The starting design is an antibody Fv that sits against a largely helical face of a peptidoglycan-binding domain-containing protein from an unclassified Mesorhizobium.

Target sequence: LDTDQANASSGSAVRTSVGVSDEMKQTQGSEMTENAIGLDRQGRIDLQLRIEALGNELGRIDGTIGPQTRQAIGVWQAKNGLPQTSYLTREQLAFLVIQTDPMMEA

Starting design: VH: EVQLVESGGGLVQPGGSLRLSCEASEITISKHSMNWVRQAPGKGLEWVSIIDAIGDTDYADSVKGRFTISRDNSKNTMYLQMNSLRAEDTAVYYCARDHLGSALIFWGQGTLVTVSS VL: QSVLTQPPSVSAAPGQKVTISCSGSSSNIGARAVSWYQQLPGTAPKLLIYDNFKRPSGIPDRFSGSKSGTSATLGITGLQTGDEADYYCGTSDRSTDLSVFGGGTKLTVL

The two are predicted to dock like this:
Amino acid sequence: LDTDQANASSGSAVRTSVGVSDEMKQTQGSEMTENAIGLDRQGRIDLQLRIEALGNELGRIDGTIGPQTRQAIGVWQAKNGLPQTSYLTREQLAFLVIQTDPMMEA
Amino acid sequence: EVQLVESGGGLVQPGGSLRLSCEASEITISKHSMNWVRQAPGKGLEWVSIIDAIGDTDYADSVKGRFTISRDNSKNTMYLQMNSLRAEDTAVYYCARDHLGSALIFWGQGTLVTVSS
Amino acid sequence: QSVLTQPPSVSAAPGQKVTISCSGSSSNIGARAVSWYQQLPGTAPKLLIYDNFKRPSGIPDRFSGSKSGTSATLGITGLQTGDEADYYCGTSDRSTDLSVFGGGTKLTVL
Repeated sequence: LDTDQANASSGSAVRTSVGVSDEMKQTQGSEMTENAIGLDRQGRIDLQLRIEALGNELGRIDGTIGPQTRQAIGVWQAKNGLPQTSYLTREQLAFLVIQTDPMMEA
Repeated sequence: EVQLVESGGGLVQPGGSLRLSCEASEITISKHSMNWVRQAPGKGLEWVSIIDAIGDTDYADSVKGRFTISRDNSKNTMYLQMNSLRAEDTAVYYCARDHLGSALIFWGQGTLVTVSS
Repeated sequence: QSVLTQPPSVSAAPGQKVTISCSGSSSNIGARAVSWYQQLPGTAPKLLIYDNFKRPSGIPDRFSGSKSGTSATLGITGLQTGDEADYYCGTSDRSTDLSVFGGGTKLTVL
């Protein structure tokens, strides 16, 4: 059971071609919104692996969100029409997870 | 669908050793944080050990120095080597996959370890 | 001794509502995401709630989660006899990055 694949928003309940919602386009990530997510070390490593799966080169993946990871988050936000703050909201993280789940198991 | 299957449990005397296995299908264990969680008969859940996607490990204080978590990525299998077993290690041992460091989303069926004279 | 404190048992009649509390500290519940697990008799635990309030696929919306400060709450409405199980809260500790669980709550539906 994939906990993040439950949103069957299309006329097909099986899978979504999830676009960015209008609310996500309006909501700015910040250090505060990202801290509120409460990612621990394992969560930060998971995030870095997902960003790497999108084609970014992060150098070392160690659970420390350094400048290369921060830059890659900003690039991802821009490519998806999100405010390019380089910090995630909870909703942005959920969207990133949905995008990258298939890539993690390739 | 994702499956985690534990094996290797059994009856062992105090001071003995046992190696548990957790074989995964439909997920690549090297891409995730993988956990052992145990449950003594009639008791609650107790976290035991983790191996993360970059290979770092950690342990509950109650098992440090006696238990070793590892994995063989070519077999998509995680292991728990249990040495110097004690009666209080008697439990069902579950393997479980972490999601974003926040939850254990997939669990195996468990394997019973009984430490008894 | 569990790090997170849950009542040992709760009970209610079918169709009723219960809540199960989980009390922790600023270093765990106050800082990290909370999850809840259901363990039916003789089975492995199953994830019910993650990220404080989210339900994985297949979990009906009569299960809900919330947290405030250093406490978390699992709510179950429309109780069914099949909900009779043990329920555990879980989180991690900011200082150690290690997982911690509550002691569990036995739900009886009478």

Structures and outcomes alike are computed, and nothing was measured in a laboratory. Residues are numbered sequentially along each chain, not by an antibody scheme, and binder residues are labelled VH or VL.

In CDR-H2, VH D52 and D56 form salt bridges with target R41, while VH I54 rests against target I45 and I61. CDR-H1 meets target M104 and E105, and VH L100 in CDR-H3 lies against target D46, L93 and V97. VL D51 pairs with target R90, and CDR-L1 and CDR-L3 gather around target D40.

The first variant carries VH D98H, which is expected to help. The aspartate in CDR-H3 only grazes target Q42, whereas histidine settles against it. VH S102 also gains a hydrogen bond to target D40, although VH R97 loses its salt bridge to target E105. Removing a negative charge near the acidic target D40 may be the benefit. This variant becomes the parent sequence.

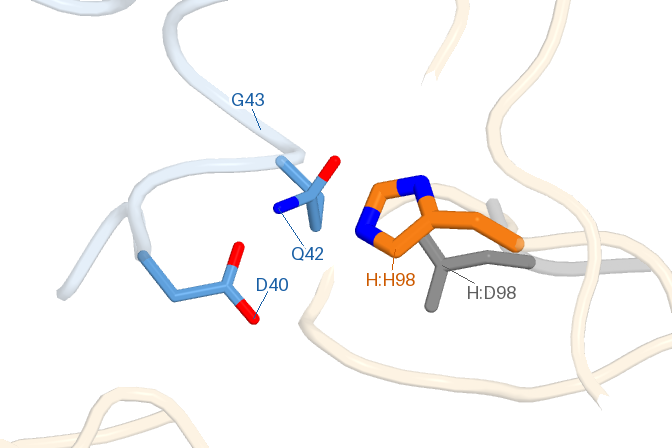
VH D98H with target D40, Q42 and G43, showing the old side chain in gray, the new one in orange and target residues in blue. Only one of the repeated predictions is pictured each time, with dashes for its possible hydrogen bonds; some don't hold up in repeat predictions, and the text doesn't count them.

VL K54N, in CDR-L2, is expected to hurt. The lysine brushes target R90 and A94, while the shorter asparagine keeps no lasting contact. Even this light touch may matter, since new contacts made by VH L100 do not compensate. The lysine is retained.

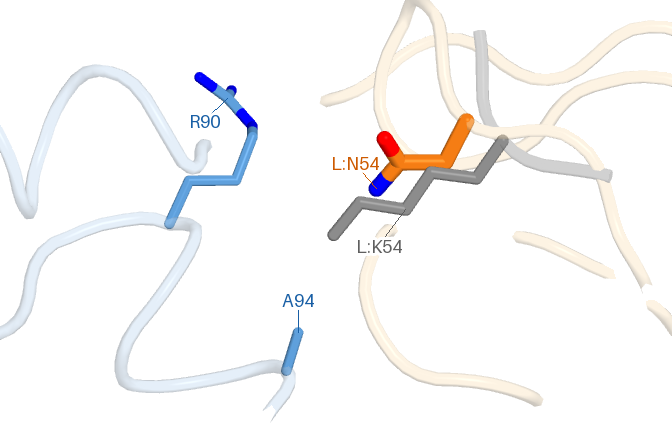
VL K54N with target R90 and A94.

In CDR-H1, the mutation VH H32R is expected to hurt and is dropped. Histidine hydrogen-bonds to target E105, whereas arginine reaches target L49 and the backbone of target M104. The binder moves, and VH I54 parts from target I45, suggesting that the longer side chain fits only at a cost elsewhere.

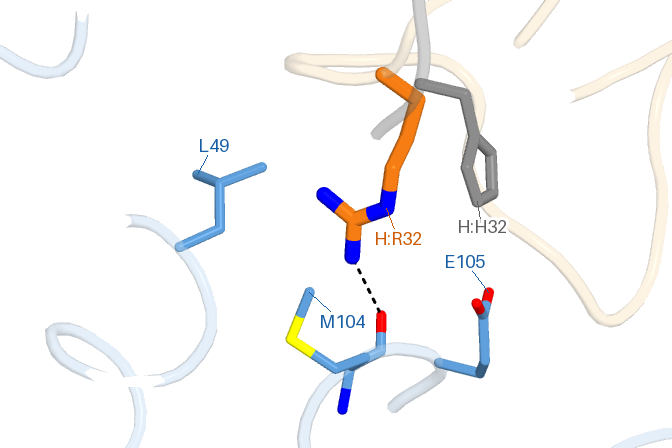
VH H32R with target L49, M104 and E105.

The next variant, VH I54W, is expected to hurt considerably. Isoleucine fits against the hydrophobic target I45 and I61, but tryptophan lies against target G59 and R60 instead. The Fv shifts, and CDR-H1 loses hydrogen bonds to target E105. The indole is probably too bulky for this patch, and isoleucine stays.

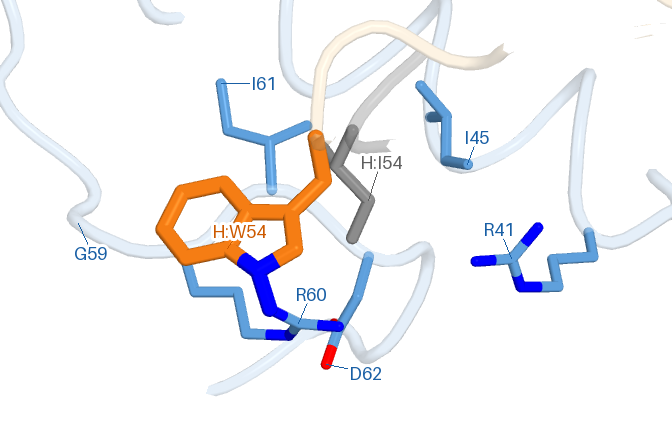
VH I54W with target I45, G59, R60 and I61.

Together, VH S102R and VL D97Y are expected to hurt greatly. In the parent sequence, the serine hydrogen-bonds to target D40, and the CDR-L3 aspartate touches target R41 and bonds to its backbone. The variant cannot be placed reliably on the target, so its contacts offer no explanation and neither mutation can be singled out. Both are discarded.

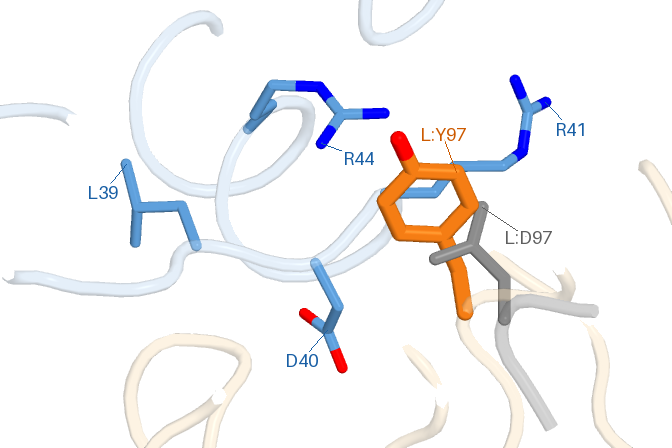
VL D97Y, with the variant laid onto the earlier design's pose, beside target L39, D40, R41 and R44.

Pairing VH S102Y with VL R32Y is expected to help. VH Y102 exchanges the serine's hydrogen bond to target D40 for contact with target L39. In CDR-L1, VL Y32 lies along target G38, L39 and D40, replacing an arginine that sat near the like-charged target R44. CDR-H1 also gains hydrogen bonds to the backbone of target M103 and M104. Covering a leucine with aromatic rings and relieving repulsion are both plausible contributions. Both mutations join VH D98H in the parent sequence.

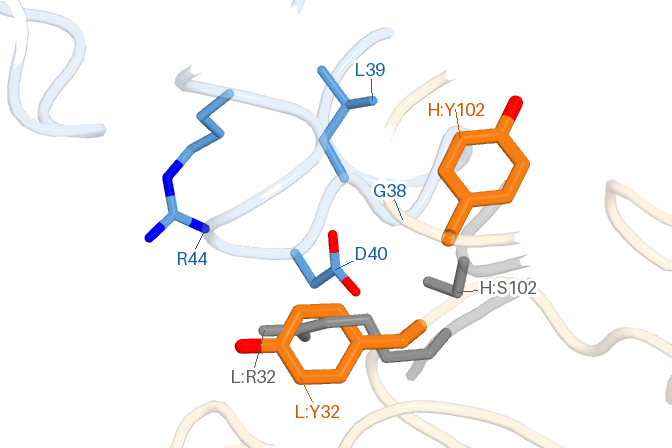
VL R32Y and VH S102Y with target G38, L39, D40 and R44.

A variant combining the reversion VH Y102S with VH A103L is expected to hurt substantially. The ring's contact with target L39 gives way to a faint touch on target D40, and CDR-H1 loses its bonds to the target backbone. Neither alanine nor leucine at VH 103 engages the target steadily. The missing ring is a likely cause, but the larger leucine could also disturb CDR-H3. The parent sequence stands.

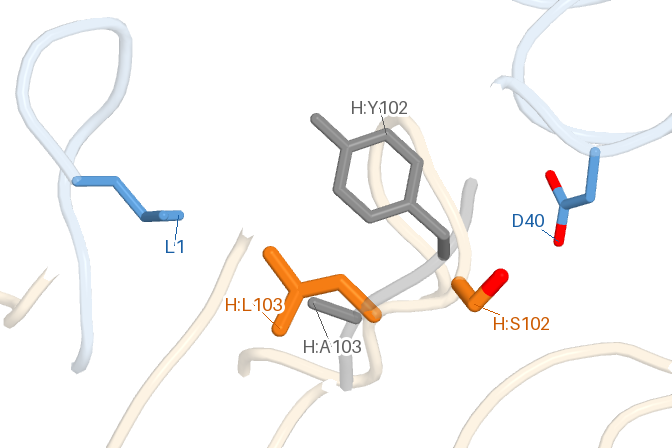
VH Y102S and A103L, with the old binder laid onto the new pose, beside target L1 and D40.

VH H98N is expected to make little difference. Asparagine only skims target Q42, where histidine makes fuller contact. This tolerance suggests that the earlier gain here owes more to losing the aspartate's charge than to acquiring a ring. Histidine is kept.

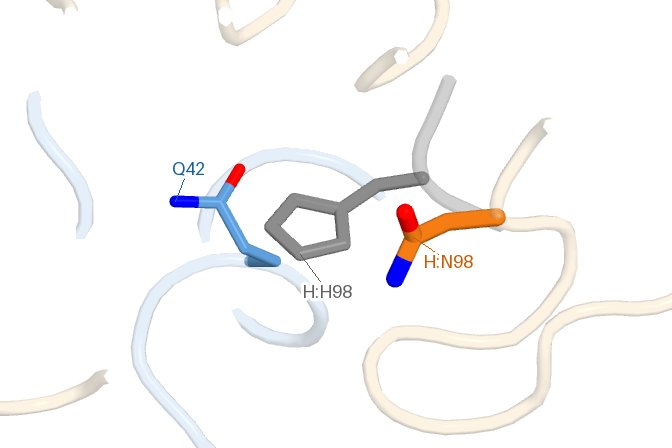
VH H98N with target Q42.

Introduced jointly, VH D52K and VH L100F are expected to hurt. Lysine replaces a salt bridge to target R41 with a close approach between positive charges. Phenylalanine extends the leucine's contact with target V97 to target L39, D46 and L93, while VH I54 loses target I61. The charge reversal is the more obvious liability, although the two effects are not separated. Neither mutation is carried forward.

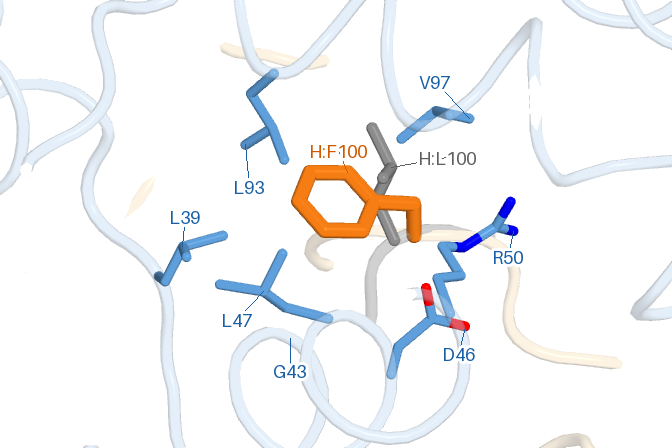
VH L100F with target L39, D46, L93 and V97.

With VH I27R and VL D97N, the expected effect is about neutral. Arginine in CDR-H1 forms a salt bridge to target E105, which isoleucine hardly reached, but asparagine gives up the aspartate's contact with target R41. Hydrogen bonds from VH T28 to target E105 and from VH S33 to target Q42 also disappear. Gains and losses may cancel, and the parent sequence is unchanged.

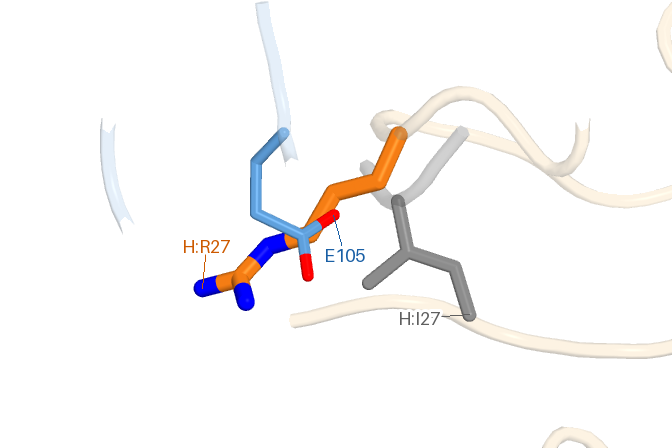
VH I27R with target E105.

The single reversion VL Y32R is expected to hurt severely. Arginine still spans target G38, L39 and D40, but it returns a positive charge to the vicinity of target R44, and some CDR-H1 contacts lapse. This variant isolates VL 32 as important in the parent sequence, probably through charge, since the same target residues remain covered. Tyrosine stays.

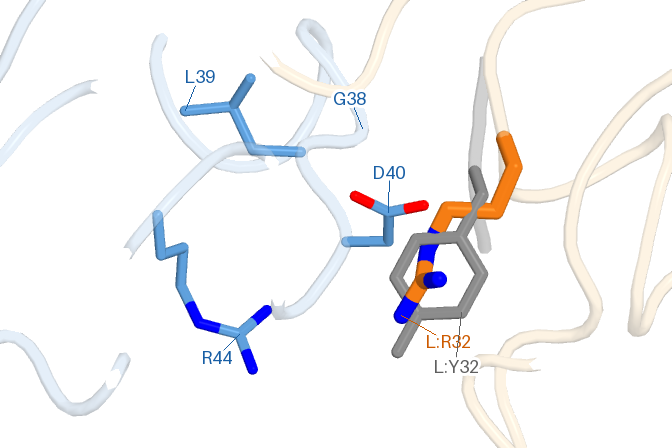
VL Y32R with target G38, L39, D40 and R44.

In CDR-H3, VH H99Y is expected to hurt and is set aside. Histidine sits loosely by target R50, V97 and D101. Tyrosine presses against target V97, but the binder shifts and the VH T28 backbone loses its hydrogen bond to target E105. The larger ring may need more room than the site offers.

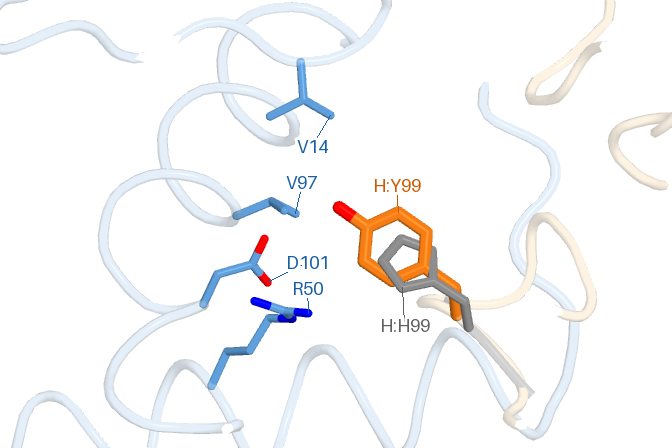
VH H99Y with target V14, R50, V97 and D101.

Applied to the current parent sequence, VH H32R is again expected to hurt. Arginine preserves the histidine's contact and backbone hydrogen bond with target M104 and adds a salt bridge to target E105. However, the Fv moves, and neighbouring VH K31 lets go of target M103 and M104. The added ion pair apparently cannot repay that disruption, and histidine remains.

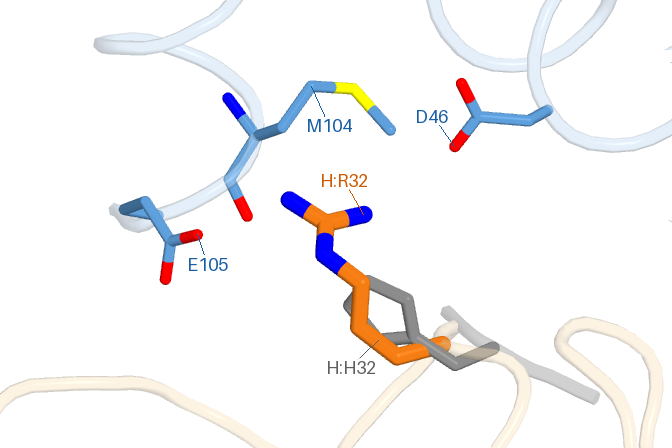
VH H32R with target D46, M104 and E105.

For VL Y32F, essentially no change is expected. Phenylalanine stays against target L39 and D40, though it no longer meets target G38. The hydroxyl therefore seems dispensable, with an uncharged aromatic ring sufficient. The parent sequence keeps tyrosine.

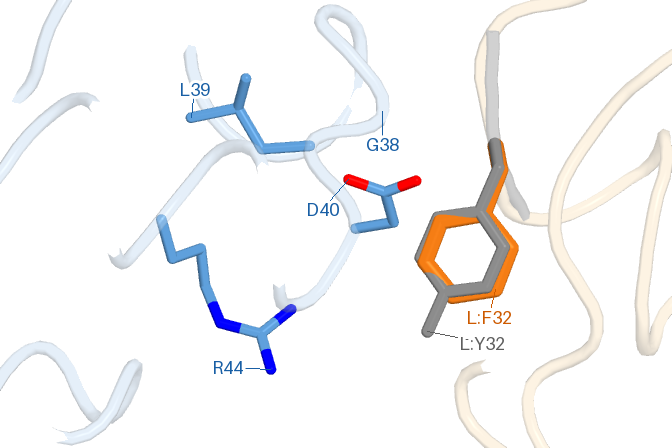
VL Y32F with target G38, L39, D40 and R44.

The combination of VH I54Y and VH H98S is expected to hurt and is not adopted. Tyrosine retains target I61 but loses target I45, serine no longer engages target Q42, and the binder repositions. A poor aromatic fit at VH 54 would echo the tryptophan variant, but the small serine may contribute too.

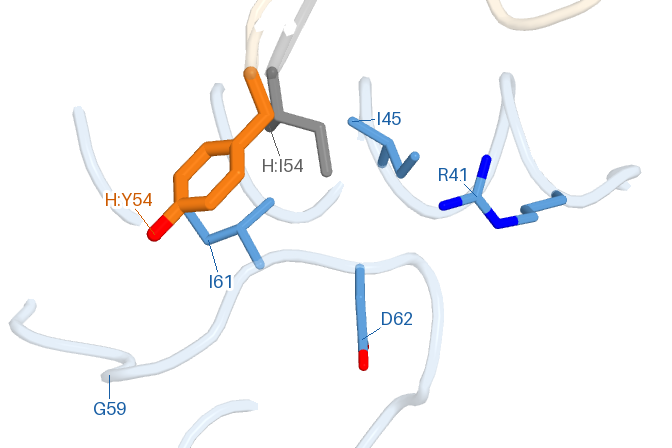
VH I54Y with target R41, I45, G59, I61 and D62.

The best design overall carries VH D98H, VH S102Y and VL R32Y. Together these mutations are expected to help greatly relative to the start, and the interface is predicted with confidence.

Final design: VH: EVQLVESGGGLVQPGGSLRLSCEASEITISKHSMNWVRQAPGKGLEWVSIIDAIGDTDYADSVKGRFTISRDNSKNTMYLQMNSLRAEDTAVYYCARHHLGYALIFWGQGTLVTVSS VL: QSVLTQPPSVSAAPGQKVTISCSGSSSNIGAYAVSWYQQLPGTAPKLLIYDNFKRPSGIPDRFSGSKSGTSATLGITGLQTGDEADYYCGTSDRSTDLSVFGGGTKLTVL

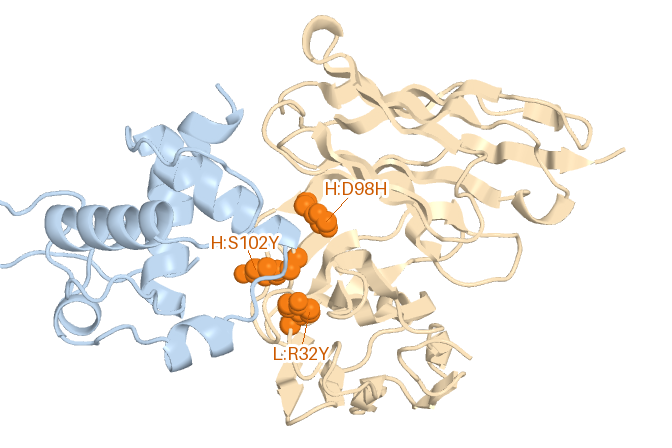
The whole final complex, with the target in pale blue, the binder in pale orange and side chains that differ from the start as orange spheres.

Against this target, the predictions favor uncharged aromatic cover for the target loop from G38 to D40. Tyrosine or phenylalanine at VL 32 has the clearest support, while tyrosine at VH 102, against target L39, is supported only by paired mutations. Beside target Q42, VH 98 does better with histidine or asparagine than with aspartate. The predictions also favor a compact aliphatic residue, isoleucine, at VH 54 against target I45 and I61, histidines at VH 32 and VH 99, and lysine at VL 54. Acidic VH D52 and D56 facing target R41, VL D51 facing target R90 and basic VH R97 facing target E105 supply the modelled salt bridges, although none is tested alone.

The changes to avoid are positive charge near target R44 and probably target R41, large aromatics at VH 54, tyrosine at VH 99 and arginine at VH 32. Several of these make new local contacts yet displace the binder, so a new contact should be weighed against what the rest of the predicted interface loses.